Interviewer: What surface does this minibinder cover on its target, a bacterial CinA family protein? These are the sequences.

Target: MFPQTLLQKSERLLQICRENGAKLATAESCTGGLIGGILTEIAGSSDVFERGHIVYSNHAKTVLLGVQSDTLKQHGAVSSETAAEMAAGALLHHPRETANSRYLAIAVTGVAGPGGGSAEKPVGTVWFGLAVLEPGNKTPHITTEKHIFDGDRRAVRLATVNKALDLLSDNFIDIG

Starting binder: QDKNKVISMTPAGKLVALRFFASENPGLSLDEIKEEFKEVTKDQIILSDEELDELMAKLKKELNQ

Predicted starting complex, target first:
């Protein structure tokens, strides 16, 4: 189902999370659950990855993750603003049972194609949101990132999975 | 390419962080939320007083709906 390189990256990410006391959640639109899929392909992943949210419609984004209707009206589903709200929503709903755990939520929303693109948001456009709540902090640090991937629908979706794993892993590079 | 990789805490991220903080602290007044959010985020994000005022205005509008 997944390329071996993505499986290895997922396995490495889960190990990094264990080493850093981190828990993961996902908020997926254009990937349809593939990020959760690659994580759960690894046996024992439930010690890090407890839940994912598939929010494939605007209504689902609002109802399940609290994405504001005005955000969707003003900026659309594929936007920095929507990705940020999706990530924060996934993190807000995550059970936070220990004060010493780190919580990460990754959100992806994009135009996988072949249709749905525009001049401003061409096919292949994906916004990523990363929400990170460090131990003891009262509010998450939320960042967003845009990428425009080449290729067909499958290529865009797999590139999105790959980048999501990188963004999660890269969060730990600056721990020094 | 730099234009394909925008890594920053955007205005949207800041508003969402403020909203998260407010929802976790329902007993605080709006003035208390503003001051405490500024304090707890001072080492996480760059946030001017003008920008914080704009974020608080948006939060107030959301809470009045």
């Amino acid at each position: 189902m997944f390329p071996q390189t993505l499986l290895q990256k997922s396995e490495r990410l889960l190990q990094i999370c264990r080493e850093n006391g981190a828990k993961l959640a996902t908020a997926e639109s254009c990937t349809g659950g593939l990020i959760g899929g690659i994580l759960t392909e690894i046996a024992g992943s439930s010690d890090v990855f407890e839940r994912g949210h598939i929010v494939y419609s605007n209504h689902a984004k609002t109802v399940l993750l609290g994405v504001q209707s005005d955000t969707l009206k003003q900026h659309g589903a594929v936007s920095s603003e929507t990705a940020a709200e999706m990530a924060a929503g996934a993190l807000l709903h995550h059970p936070r049972e220990t004060a010493n755990s780190r919580y990460l939520a990754i959100a992806v929303t994009g135009v996988a194609g072949p249709g749905g693109g525009s001049a401003e948001k061409p096919v292949g456009t994906v916004w990523f949101g990363l929400a990170v709540l460090e131990p003891g902090n009262k509010t998450p640090h939320i960042t967003t990132e845009k990428h425009i991937f080449d290729g067909d629908r499958r290529a865009v979706r797999l590139a999105t999975v790959n980048k999501a794993l990188d963004l999660l892993s890269d969060n730990f590079i600056d721990i020094g | 390419q730099d234009k394909n990789k925008v890594i920053s805490m955007t205005p949207a991220g800041k508003l969402v962080a403020l909203r998260f903080f407010a929802s976790e602290n329902p007993g605080l007044s709006l003035d208390e939320i503003k001051e405490e959010f500024k304090e707890v985020t001072k080492d996480q994000i760059i946030l001017s007083d003008e920008e914080l005022d704009e974020l608080m205005a948006k939060l107030k509008k959301e809470l009045n709906q």

Designer: It covers a helix, a neighboring strand and nearby loops. The binder's first helix lays V16 and F20 across a nonpolar patch formed by the target's A84, A88, L91, L92, P140 and I142, while its second helix reaches the target's K138 and T139. All structures and outcomes here are model predictions, so experiments could show different effects on binding.

Interviewer: How does R19G, in the binder's first helix, fare?

Designer: It ties with the starting design in silico. Arginine lies against the target's Q68 and forms a salt bridge with E85. Glycine loses both contacts, although the binder's E62 settles against Q68. The salt bridge appears dispensable, and the start remains the working design.

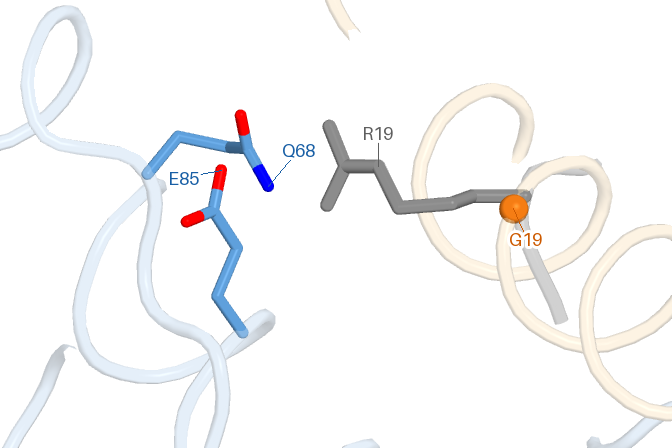
R19G beside the target's Q68 and E85, with the old side chain in gray, the new in orange and target residues in blue. Dashes in these pictures mark polar contacts in a single prediction; the text follows the consensus of the predictions, so the two can differ.

Interviewer: What about R19Y?

Designer: That candidate underperforms in silico and is dropped. Its placement on the target is uncertain, so tyrosine's contacts are unknown. Since glycine is tolerated, the trouble is probably a bulky ring beside the target's polar Q68 and E85, more than the missing charge.

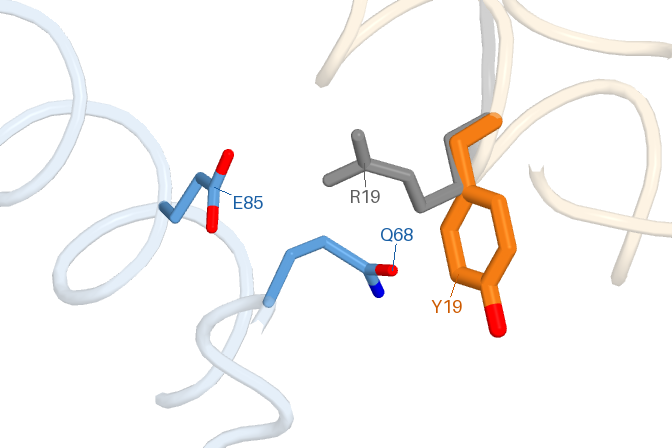
R19Y laid onto the earlier pose, near the target's Q68 and E85.

Interviewer: And E62D, in the third helix?

Designer: The prediction is about unchanged, and E62 stays. Glutamate only grazes the target's Q68, and the shorter aspartate makes no lasting contact, so there seems little to lose.

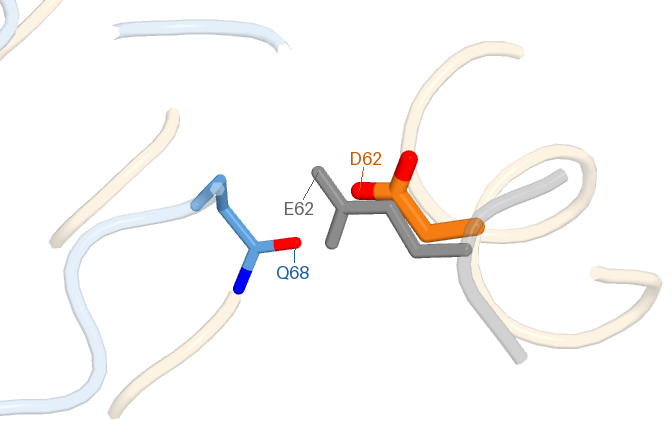
E62D with the target's Q68.

Interviewer: What happens when K5S, in the opening loop, is paired with R19L?

Designer: The pair underperforms in silico and is discarded. The binder's K5 has no regular partner beforehand, R19 has the target's Q68 and E85, and the mutant cannot be placed reliably. Leucine may suit that polar spot as poorly as tyrosine, but the two mutations cannot be separated.

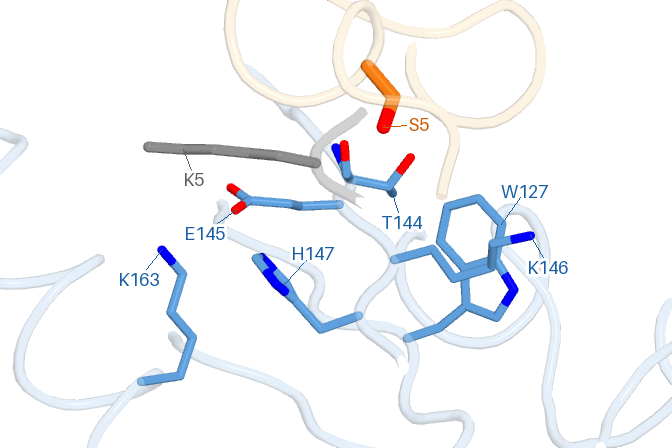
K5S laid onto the earlier pose, near the target's W127, T144, K146 and H147.

Interviewer: How does I7T do, in the same loop?

Designer: It outperforms the start in silico and becomes the working design. Isoleucine has no persistent target contact, whereas threonine brushes H141 on the target's strand. A smaller, polar side chain may suit this edge better, though so light a touch explains little.

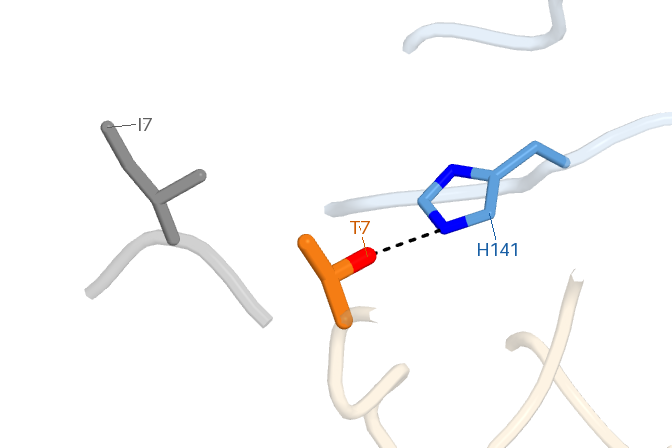
I7T by the target's H141, with the old binder laid onto the new pose.

Interviewer: Back in the first helix, what does F21L do?

Designer: In silico it is level with the working design, which keeps F21. Phenylalanine rests against the target's K138, and leucine meets both K138 and T139. The binder's E36 gains a salt bridge with K138 and F37 meets T139, while V40 lets go of K138. This looks like an even trade, with no need for an aromatic ring.

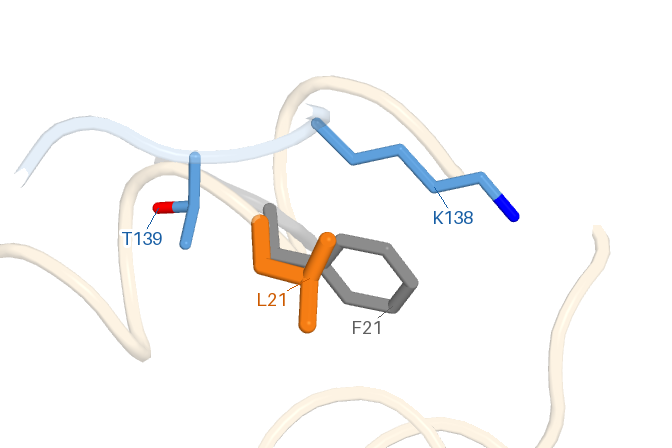
F21L with the target's K138 and T139.

Interviewer: And E24D, further along that helix?

Designer: This mutation underperforms in silico, so E24 remains. Both acids form a salt bridge with the target's R96, but only glutamate also leans on L92. Its extra methylene probably supplies nonpolar contact that charge alone cannot replace.

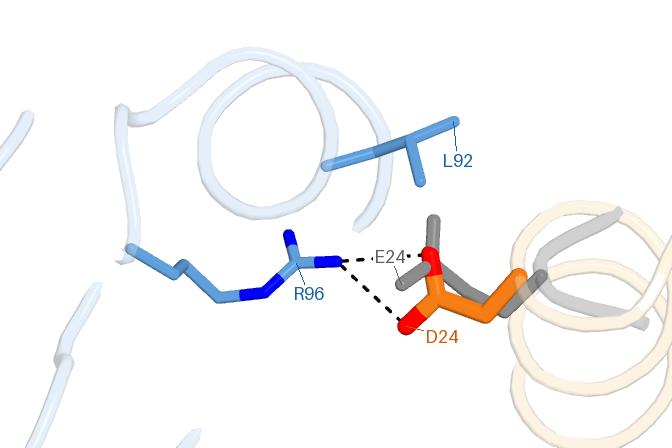
E24D with the target's L92 and R96.

Interviewer: What comes of D2E, near the binder's N-terminus?

Designer: It makes no real difference in silico and is not adopted. Aspartate has no settled contact, and the longer glutamate just skims the target's H147, apparently too lightly to matter.

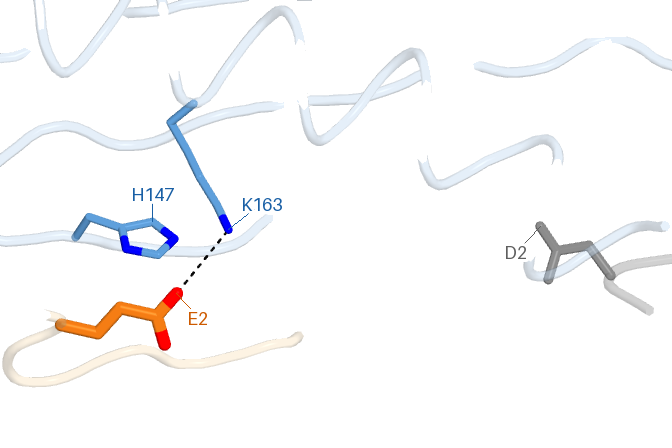
D2E near the target's H147 and K163, with the old binder laid onto the new pose.

Interviewer: How about F20E together with F21H?

Designer: The candidate underperforms by a wide margin in silico and is set aside. In the working design, F20 nestles against the target's L91, L92 and P140, and F21 against K138. With both replaced, no dependable binding arrangement emerges. Burying a charge among nonpolar residues is costly, which makes F20E a suspect, but F21H may contribute too.

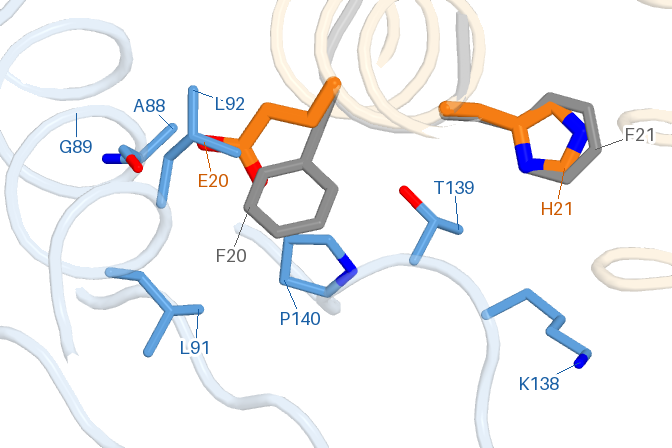
F20E and F21H laid onto the earlier pose, by the target's L91, L92, K138 and P140.

Interviewer: And D2E combined with T10V, both in the opening loop?

Designer: Together they match the working design in silico, and neither is kept. Position 2 has no firm contact with either acid. Threonine at 10 lightly touches the target's S80 and T144, and the similarly shaped valine adds only a faint contact with I142.

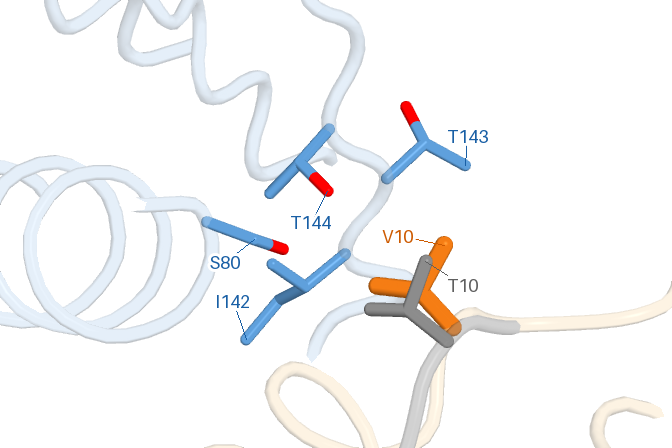
T10V among the target's S80, I142, T143 and T144.

Interviewer: What does A12Q do in the first helix?

Designer: It outperforms the working design in silico and is carried forward. Alanine simply sits against E81 on the target's helix. Glutamine keeps that contact and reaches E85 with a hydrogen bond, and an amide donor plausibly suits this acidic stretch. The binder's F20 also picks up the target's T139, and its S23 meets L92.

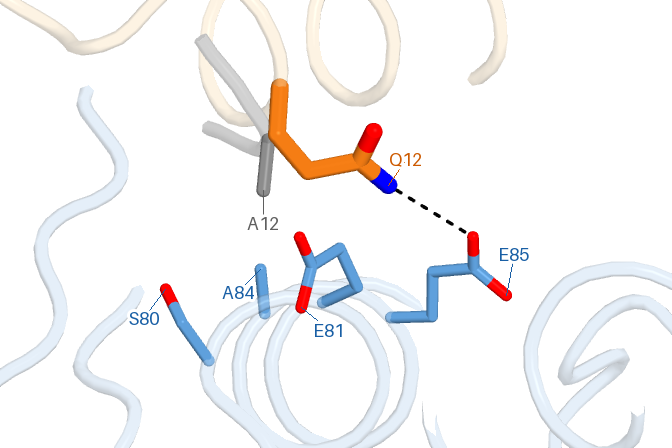
A12Q with the target's S80, E81, A84 and E85.

Interviewer: How does F20M compare?

Designer: In silico, it underperforms heavily, and F20 stays. The ring spans the target's L91, L92, T139 and P140. Methionine keeps L92 and P140 and finds A88, but loses the others, and the binder moves. Its F21, T41 and Q44 make new contacts with T139, yet Q12 loses its hydrogen bond to E85, A17 its backbone bond to T139, and F21 its hold on K138. Being nonpolar seems insufficient here, and the broad, rigid ring probably anchors the helix.

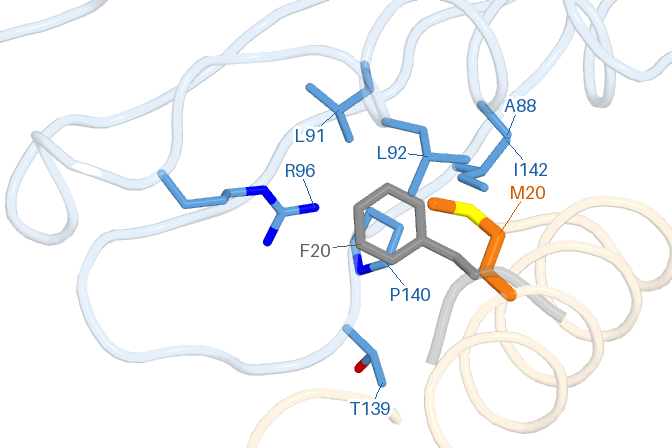
F20M among the target's A88, L91, L92, T139 and P140.

Interviewer: What about T7I, which restores the original residue?

Designer: The reversal underperforms in silico, so threonine is retained. T7 now rests against the target's H141, while isoleucine makes a backbone hydrogen bond to it instead. The contacts don't explain the ranking, but both directions of the swap favor threonine.

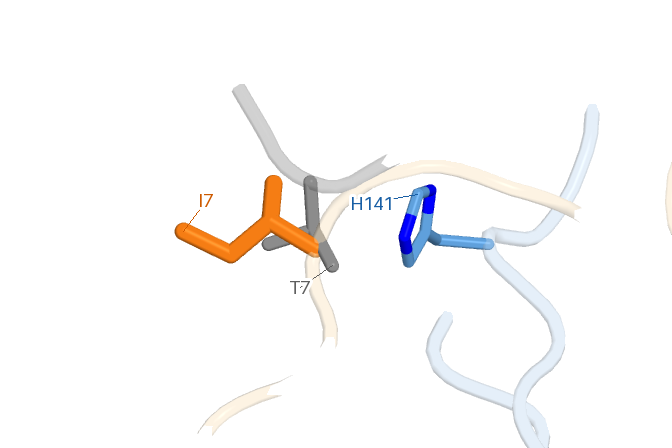
T7I with the target's H141.

Interviewer: And I46E, in the loop after the second helix?

Designer: This candidate outperforms the working design in silico and replaces it. Neither residue holds a contact with the target, yet the binder repositions. Its K5 meets the target's W127 and its V6 meets S80 and E81, while M9 leaves H141 and I142, and Q12 leaves E81. The effect is presumably indirect, perhaps through the loop's conformation.

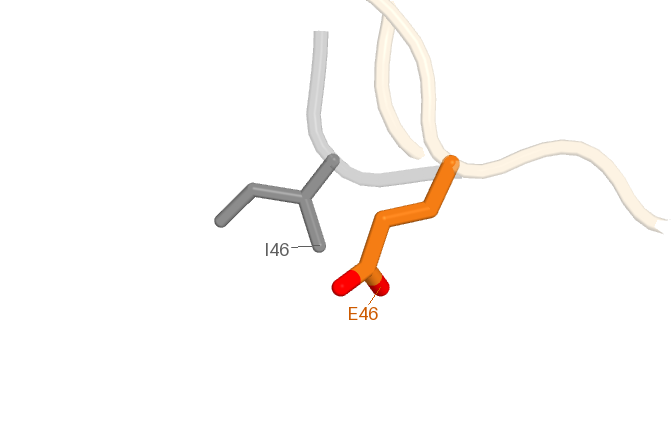
I46E, with no target residue close enough to be drawn.

Interviewer: What happens with A17L in the first helix and E35K in the second?

Designer: In silico the pair outperforms the working design, and both are kept. Alanine touches only the target's T139, whereas leucine extends to P140 and I142, plausibly filling out the nonpolar patch. Position 35 stays clear of the target with either charge. The binder's S8 also gains I142, T41 gains T139, and E24 hydrogen bonds to H93. Leucine offers the more visible explanation, but neither mutation appears alone, so the credit is unassigned.

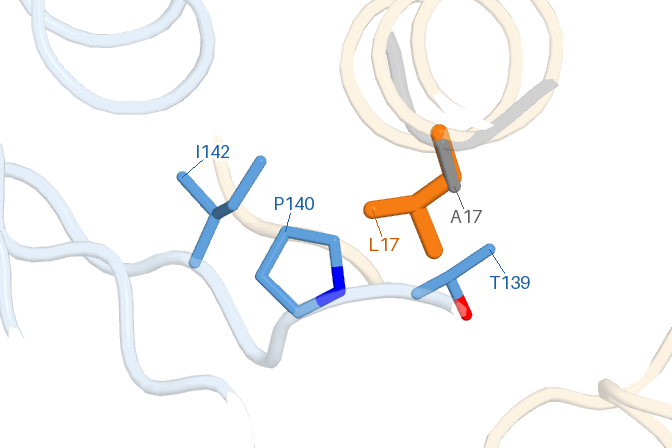
A17L with the target's T139, P140 and I142.

Interviewer: Which design comes out best overall?

Designer: The one carrying I7T, A12Q, A17L, E35K and I46E. It far outperforms the start in silico, and its interface is predicted with confidence.

Final binder: QDKNKVTSMTPQGKLVLLRFFASENPGLSLDEIKKEFKEVTKDQIELSDEELDELMAKLKKELNQ

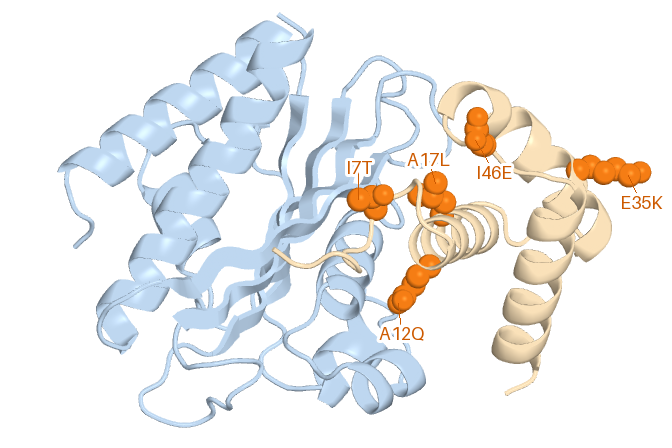
The final complex, with the target in pale blue, the binder in pale orange and side chains that differ from the start as orange spheres.

Interviewer: So what does this target want from a binder?

Designer: The predictions favor a nonpolar center, with phenylalanine at binder position 20 against the target's A88, L91, L92 and P140, and V16 and L17 covering I142. Position 21 accepts phenylalanine or leucine beside the target's K138.

Around that center, they favor glutamate at 24, long enough to meet both L92 and R96, and glutamine at 12 by the target's acidic helix, although its bond to E85 is absent from the final model. Threonine at 7 and glutamate at 46 are preferred to isoleucine for less clear reasons. In the final model, the binder's V6 and S8 form backbone hydrogen bonds with T144 and I142 on the target's strand, while Q44 bonds to the loop at T139 and P140.

The predictions argue against replacing the ring at 20, shortening the acid at 24, or putting tyrosine, and possibly leucine, at 19.